# Replacements in a nanobody against a catechol 2,3-dioxygenase-like enzyme

The target was a catechol 2,3-dioxygenase-like lactoylglutathione lyase family enzyme.

Target sequence: MNSESSTPHVTPRLDLIGIVTSDMAASLAFYRRLGLVFEAGSEEAPHVETTLPGGLRVAFDTEDTLRSFMPGWQPPADSGRLGLAFHCGTSAGVDAVYEELVAAGYRSELKPFDAPWGQRYAVVLDPDGNGADLFA

Starting nanobody, numbered sequentially along the chain: EVQLVESGGGVVQPGGSLRLSCVASRIDYRLSLVAWYRQTPGNQRDWLATIARNGRTFYADSVKGRFTVSRDNAKNTVYLQMNSLRPEDTALYYCRDYREDYWGQGTLVTVSS

Computed backbone of the complex, before any changes:
């Protein structure tokens, strides 16, 4: 009696997270402040990728790029089922990153506070209204 | 003025379950980072669980595995599912939104021994 495995199981590997941006230059400026690295001139491209340590890619597509193969696409009226959280090293680091982002004109969702689960925690919105959690 | 409103409290036997709900009194206030707390007479409010708008959750060790916080952003509602209830879970349960630091009035949960 042999096993039922005529084909080995394949476990997918998370390889890329895609973000749709309404303004490439604005999005790249925001995420550079959070430590993502983009080549000079990327602001002009309809698709931009950066590779994080460990090989995971983060990609940005313009809305026009998305509509080129999904005609009629509209940005969602609400988001919040996925989010990005950025470790800022220390509590002082959370406050410093938050203050830099707000000083640059980005919207605060949540001012830094000492959360009951033991972290310093804050939330700033990217140019499209997506939350970027800051913690340590 | 915004008030948070808890509902779903009641009397339940040990081992039972309840689901609490938290909404804002004004439809134009979007819940942000919402926590559940509970309080027994003579004691400070104890933090239980928190859920961010993006669904990220945090739990106190005392309730991890028994309580689950969740949300439905389309309904602007946060929930606390409480399973395997014990007499020591009897308390007044509050929700709190950290963004503007609004609280509710509380909903009473009684677990009869």
């Amino acid at each position: 009696m042999n096993s039922e495995s005529s084909t080995p199981h394949v476990t997918p590997r998370l390889d890329l997270i895609g973000i749709v941006t309404s303004d490439m230059a604005a999005s790249l400026a925001f995420y550079r402040r959070l430590g993502l690295v983009f080549e000079a001139g990327s602001e002009e491209a309809p698709h931009v990728e950066t590779t994080l340590p460990g090989g995971l890619r983060v990609a940005f597509d313009t809305e026009d790029t998305l509509r080129s193969f999904m005609p009629g696409w509209q940005p969602p009226a609400d988001s919040g089922r996925l989010g990005l959280a950025f470790h800022c090293g220390t509590s002082a680091g959370v406050d410093a990153v938050y203050e830099e982002l707000v000083a640059a004109g980005y919207r605060s969702e949540l001012k830094p506070f000492d959360a009951p689960w033991g972290q310093r925690y804050a939330v700033v919105l990217d140019p499209d209204g997506n939350g970027a959690d800051l913690f340590a | 003025e915004v008030q948070l409103v808890e509902s779903g409290g009641g009397v339940v036997q040990p081992g039972g379950s309840l689901r609490l709900s938290c909404v804002a009194s004004r439809i134009d206030y979007r819940l942000s980072l919402v926590a559940w707390y509970r309080q027994t007479p003579g004691n400070q409010r104890d933090w239980l669980a928190t859920i961010a708008r993006n669904g990220r959750t945090f739990y106190a060790d005392s309730v991890k595995g028994r309580f689950t916080v969740s949300r439905d952003n389309a309904k602007n509602t946060v929930y606390l599912q409480m399973n395997s209830l014990r007499p020591e879970d009897t308390a007044l349960y509050y929700c709190r939104d950290y963004r503007e630091d609004y609280w509710g009035q509380g909903t009473l949960v009684t677990v009869s021994s």

All structures and binding effects described here were computed and would need confirmation by experiment.

## R53H and Y98W

Against the starting design, the first incumbent, R53H/Y98W was predicted to be worse. It shortened a basic side chain in CDR2 and enlarged an aromatic one in CDR3. Neither design could be placed reliably on the target, so contacts offered no explanation, and the variant was dropped.

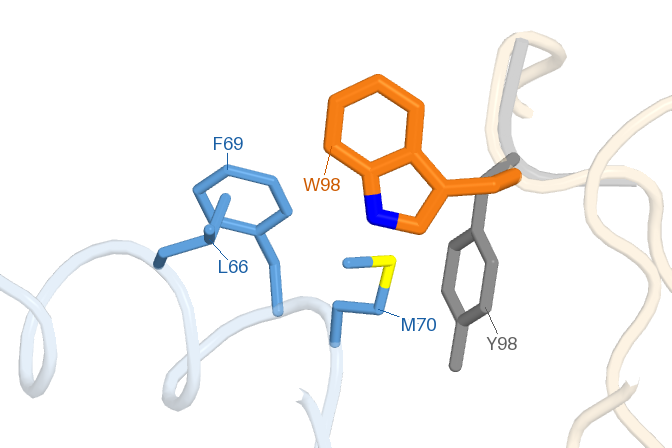
Y98W near target L66, F69 and M70, with the old binder overlaid on the new pose, the old side chain in gray, the new one in orange and target residues in blue. These views use one predicted model apiece and draw its polar contacts as dashes; only those that persist from model to model count as bonds in the text.

## R53H, F58I and R99I

Variant R53H/F58I/R99I behaved as a compromised binder in the predictions. It removed positive charges from CDR2 and CDR3 and exchanged a CDR2 ring for a branched side chain. Its binding mode was as uncertain as that of the starting design, which stayed the incumbent.

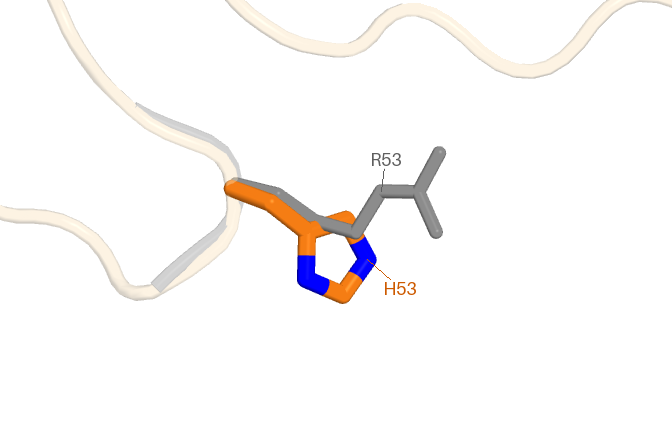
R53H, with the old binder overlaid on the new pose and no target residue near enough to draw.

## A52V, F58M and Y98F

Relative to the incumbent, A52V/F58M/Y98F was predicted to disfavor complex formation. These replacements added bulk at position 52, flexibility at 58 and hydrophobicity at 98. No dependable interface emerged to account for the decline, and none was retained.

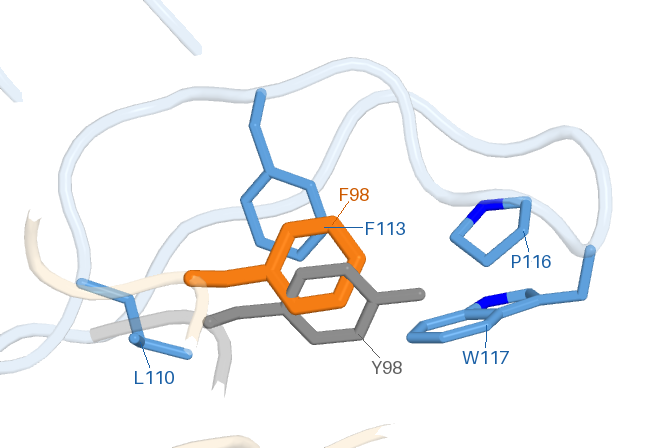
Y98F with target L110, F113, P116 and W117.

## L33M, N54D and G55Y

Computed ranking placed L33M/N54D/G55Y above the incumbent, and the nanobody now adopted a well-defined pose. M33 in CDR1 lay against target L110, W117 and Y121, a hydrophobic group suited to a flexible, nonpolar side chain. In CDR2, D54 grazed the target loop from G80 to G83, while Y55 rested on target R81, offering a surface that glycine lacked. The individual contributions could not be separated, and all three replacements passed into the new incumbent.

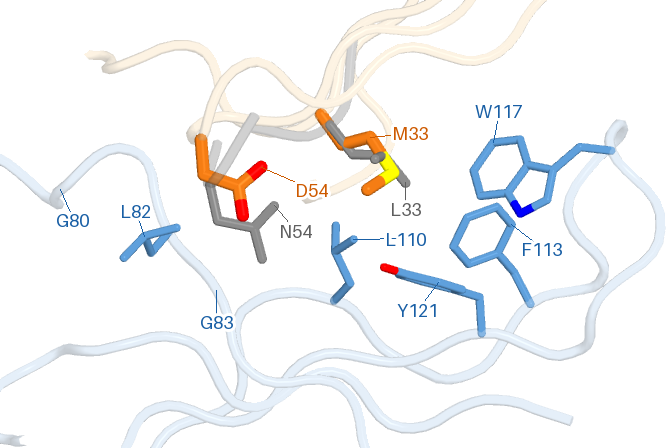
L33M and N54D with target G80, L82, G83, L110, F113, W117 and Y121.

## F58K and R99Y

The prediction for F58K/R99Y was worse than for the incumbent, and it was set aside. Binder K58 still met target W117, but put a charge beside the indole where phenylalanine had been nonpolar. Y99 stayed against target E109 without arginine's salt bridge, and binder R56 lost its hydrogen bond to target Y121. Gains elsewhere apparently did not compensate: binder Y55 and N73 reached target D78, and binder E100 paired with target K111.

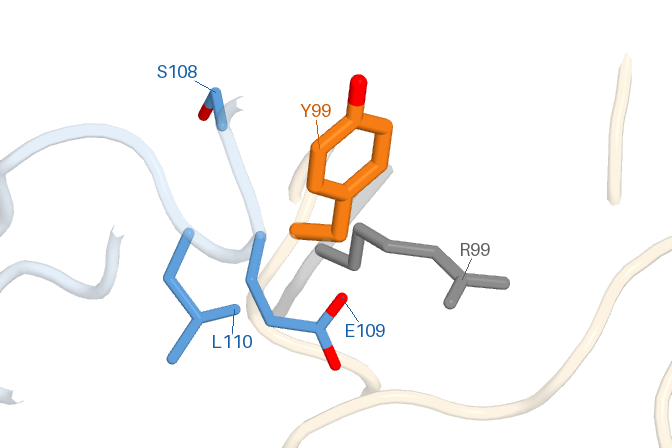
R99Y with target S108, E109 and L110.

## Y98M and R99N

Variant Y98M/R99N was modelled as a severely compromised binder and was not kept. In the incumbent, Y98 nestled against target F113, P116 and W117, and R99 formed a salt bridge with target E109. Without that ring and that charge, the binding mode became uncertain. Methionine is hydrophobic, but may have lacked the flat face suited to these three target rings.

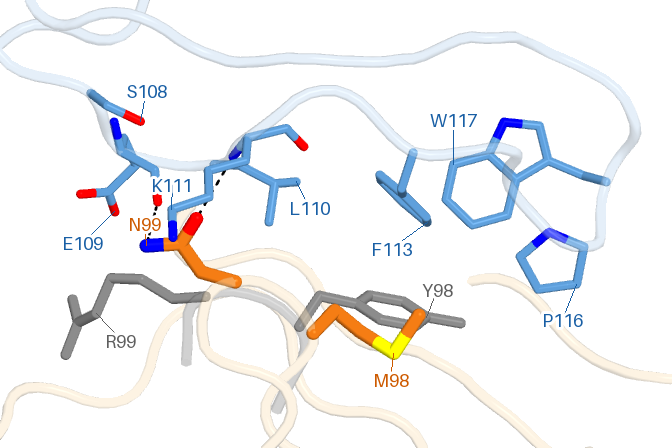
Y98M and R99N with target S108 to K111, F113, P116 and W117.

## M33E and F58Q

Compared with the incumbent, M33E/F58Q was expected to disfavor complex formation strongly, and it was discarded. Binder M33 and F58 had both touched target W117, with M33 also covering L110 and Y121. The variant had no reliable pose, plausibly because burying a carboxylate and an amide against this largely nonpolar surface would cost them their hydration.

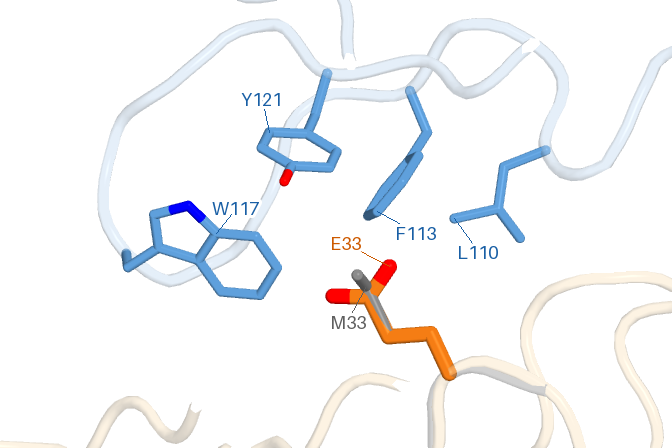
M33E overlaid on the earlier design's pose, with target L110, F113, W117 and Y121.

## S32A, F58I and Y98K

The calculations put S32A/F58I/Y98K far below the incumbent, which was retained. Alanine lacked the hydroxyl of binder S32, a residue that had hydrogen-bonded to target E109. The other replacements removed two rings from around target W117 and introduced a charge at position 98. Any of these could have contributed, and the resulting complex was too uncertain to distinguish among them.

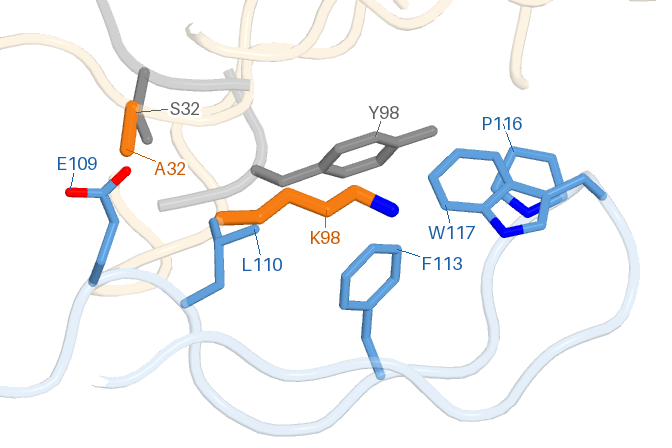
Y98K and S32A with target E109, L110, F113, P116 and W117.

## F58Y and R99S

Set against the incumbent, F58Y/R99S was computed to be worse and went no further. Binder Y58 preserved the contact with target W117, but the short, neutral S99 only brushed target E109 and L110. E109 lost both its salt bridge to position 99 and its hydrogen bond to binder S32. This suggested a cost to shortening and neutralizing position 99, although the added hydroxyl at 58 could also have mattered.

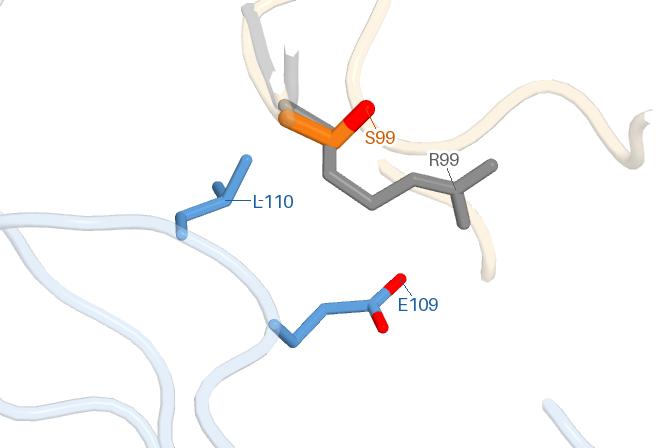
R99S with target E109 and L110.

## D54P and R56N

Variant D54P/R56N behaved computationally as a much poorer binder and was rejected. Binder R56 had made a hydrogen bond to target Y121 and a salt bridge to target D133, and asparagine had neither its reach nor its charge. D54 had made only glancing contact, but proline there might have distorted CDR2. No trustworthy pose remained.

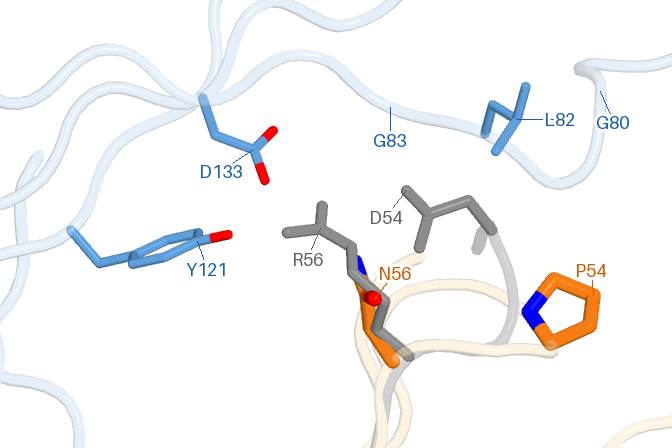
D54P and R56N overlaid on the earlier design's pose, with target G80, L82, G83, Y121 and D133.

## S32T and F58D

Relative to the incumbent, S32T/F58D was predicted to hinder complex formation greatly, and it was not adopted. Threonine kept a hydroxyl at the binder position that had bonded to target E109, while adding a methyl group. Aspartate was the more drastic replacement, putting a short acid where F58 had lain on target W117. It seemed the likelier cause, though the variant could not be positioned with confidence.

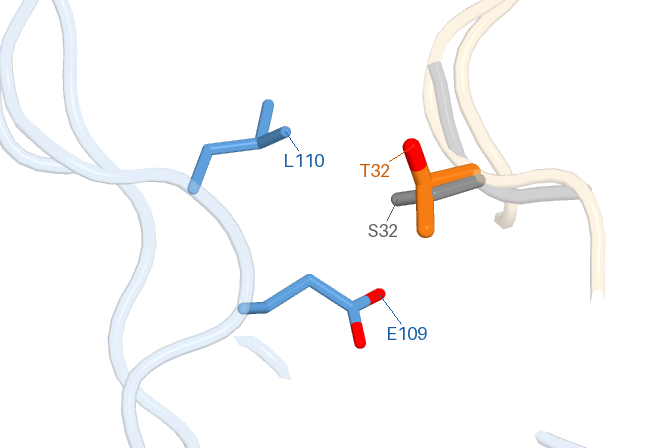
S32T with target E109 and L110.

## T50Q, D54Q and Y98S

Modelling placed T50Q/D54Q/Y98S far beneath the incumbent, which stood. Binder T50 had touched target W117, D54 had skimmed the target's G80 to G83 loop, and Y98 had covered target F113, P116 and W117. The variant's placement was unresolved. Serine probably left the hydrophobic patch uncovered, and the longer Q50 may have fitted poorly beside it.

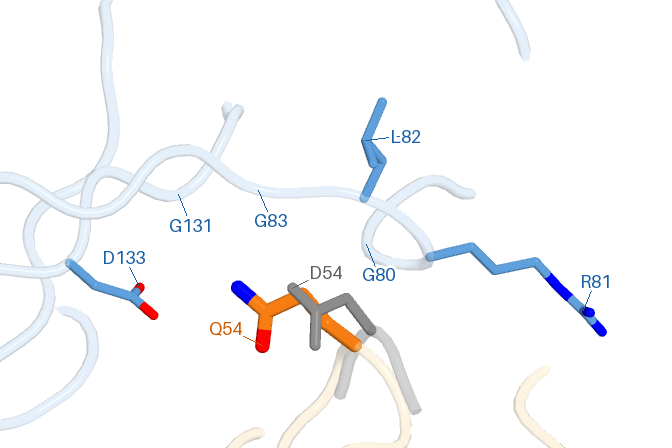
D54Q with target G80 to G83, G131 and D133.

## Y55E and F58V

The computed result for Y55E/F58V was far worse than the incumbent's, and the variant was abandoned. Binder Y55 had leaned on target R81, and F58 on target W117. Glutamate could in principle pair with arginine, yet no well-defined complex was obtained. Tyrosine's broad surface may have been more useful than a charge, and valine may have been too short for the tryptophan.

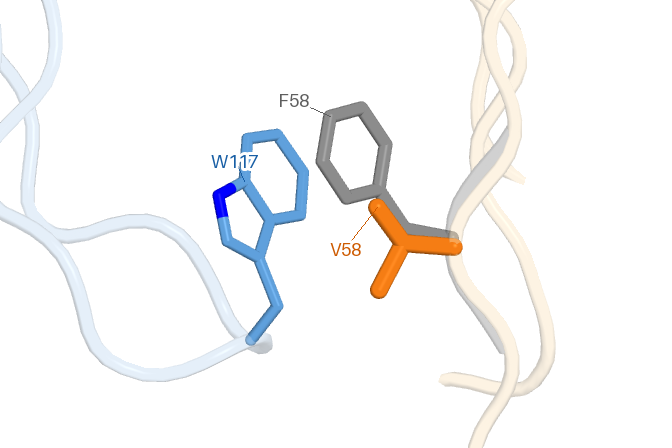
F58V overlaid on the earlier design's pose, with target W117.

## R53K and Y98F

Variant R53K/Y98F behaved as an improved binder in the predictions and became the incumbent. K53 maintained arginine's salt bridge with target E109, and F98 kept tyrosine's contacts with target F113, P116 and W117, suggesting that the hydroxyl was dispensable there. Binder R56 lost its hydrogen bond to target Y121, so the contacts did not readily explain the gain. Y98F had earlier appeared in a poorer variant, with different partners and a different background.

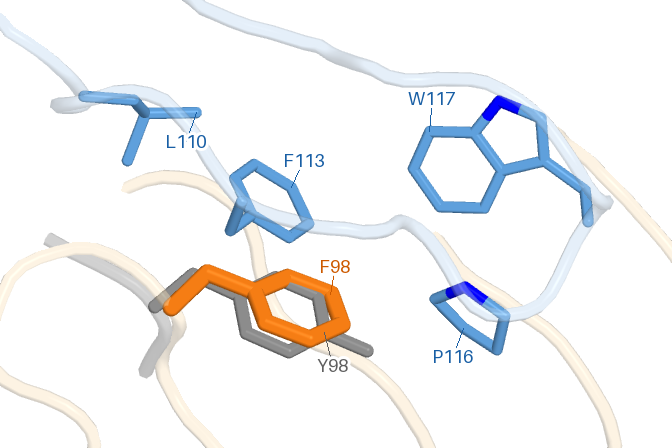
Y98F with target L110, F113, P116 and W117.

## T50N and F98A

Compared with the new incumbent, T50N/F98A was expected to make complex formation much less favorable, and it was dropped. Binder T50 and F98 had both contacted target W117. Alanine removed the ring that also met target F113 and P116, while asparagine gave up threonine's methyl group. The loss of a dependable pose was consistent with a need for nonpolar bulk here.

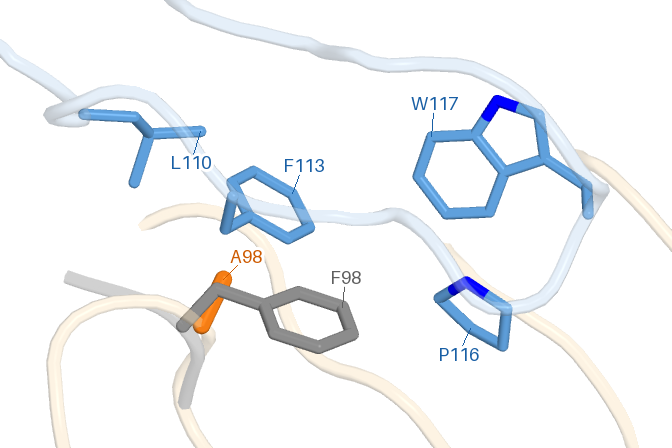
F98A overlaid on the earlier design's pose, with target L110, F113, P116 and W117.

## F58L and R99K

Computed ranking put F58L/R99K far above the incumbent, and both replacements were carried forward. L58 still lay against target W117, so that contact did not require a ring. R99 had touched target E109 and L110, whereas K99 kept only L110 and gave up the salt bridge. Elsewhere, binder Y55 and N73 gained hydrogen bonds to target D78, and binder R56 settled against target G83. The benefit may therefore have come from an adjustment across the interface.

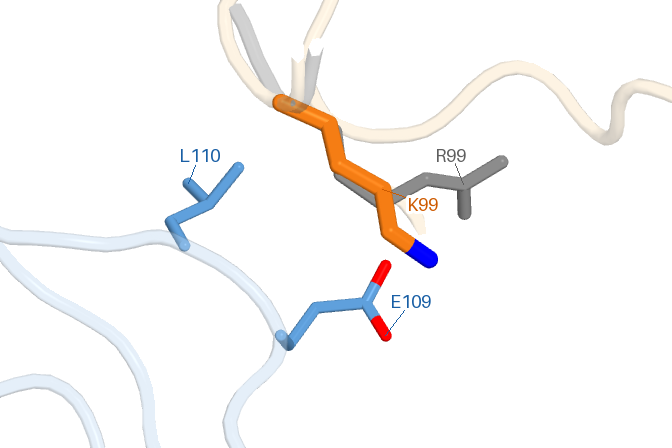
R99K with target E109 and L110.

## D54N and Y55G

Against the incumbent, D54N/Y55G was predicted to be far worse, and this return to two starting residues was not kept. N54 rested on target R81, where D54 had only skirted the loop, but G55 made no lasting contact. Target D78 lost its hydrogen bonds to binder positions 55 and 73, and binder R56 traded contact with target G83 for a hydrogen bond to Y121. The D54/Y55 pair thus mattered, probably by securing this target loop.

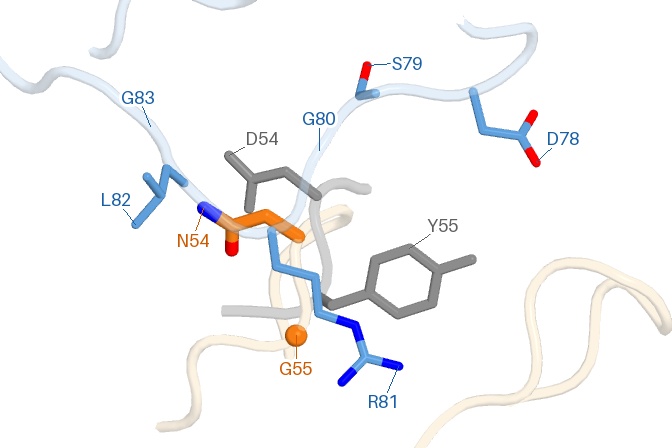
D54N and Y55G with target D78 to G83.

## D54H and L58Q

Variant D54H/L58Q was modelled as a greatly weakened binder, leaving the incumbent unchanged. H54 lightly touched target G80, R81 and D133, and Q58 presented a polar side chain to target W117 in place of leucine. Although binder Y55 remained, both hydrogen bonds to target D78 disappeared, as did the contact of binder R56 with target G83. R56 again bonded to target Y121 and binder K99 formed a salt bridge with target E109, but these apparently could not offset the losses.

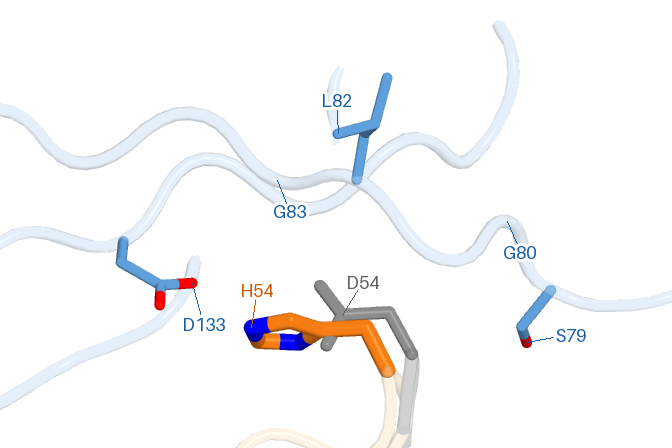
D54H with target S79, G80, L82, G83 and D133.

## L33M, R53K, N54D, G55Y, F58L, Y98F and R99K together

The best design was the incumbent established by F58L/R99K. It carried these seven replacements, had a confidently modelled interface and was predicted to bind far better than the starting nanobody.

Final sequence: EVQLVESGGGVVQPGGSLRLSCVASRIDYRLSMVAWYRQTPGNQRDWLATIAKDYRTLYADSVKGRFTVSRDNAKNTVYLQMNSLRPEDTALYYCRDFKEDYWGQGTLVTVSS

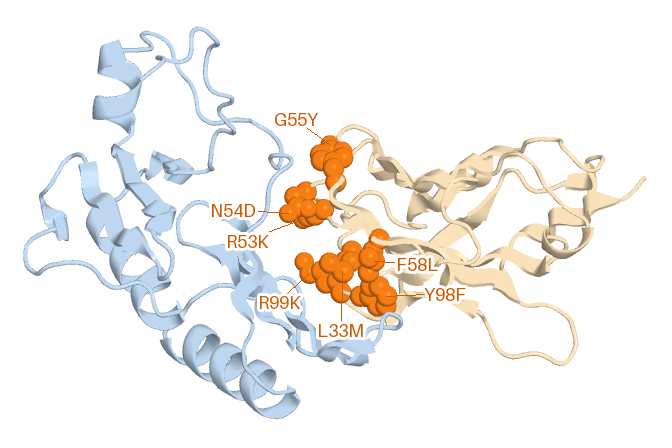
The whole final complex, with the target in pale blue, the binder in pale orange and side chains that differ from the start as orange spheres.

The predictions favored nonpolar coverage of target W117 and its neighbors L110, F113, P116 and Y121. The binder supplied this through methionine at 33, leucine at 58 and phenylalanine at 98, supported by T50 and the framework residues Y37 and W47.

Around that core, the favored design matched the target's acids with polar partners. Binder S32 and K53 engaged target E109, binder R56 paired with target D133, and binder Y55 and framework N73 hydrogen-bonded to target D78. Aspartate was the preferred neighbor of Y55 at position 54. A long, basic side chain was favored at 99, although its salt bridge to target E109 was dispensable.

The predictions disfavored variants with an acid at 33, charged or amide side chains at 58, nonaromatic residues at 98, amides at 50 or 56, or no tyrosine at 55. Because every variant combined replacements, these preferences for individual positions remained inferences.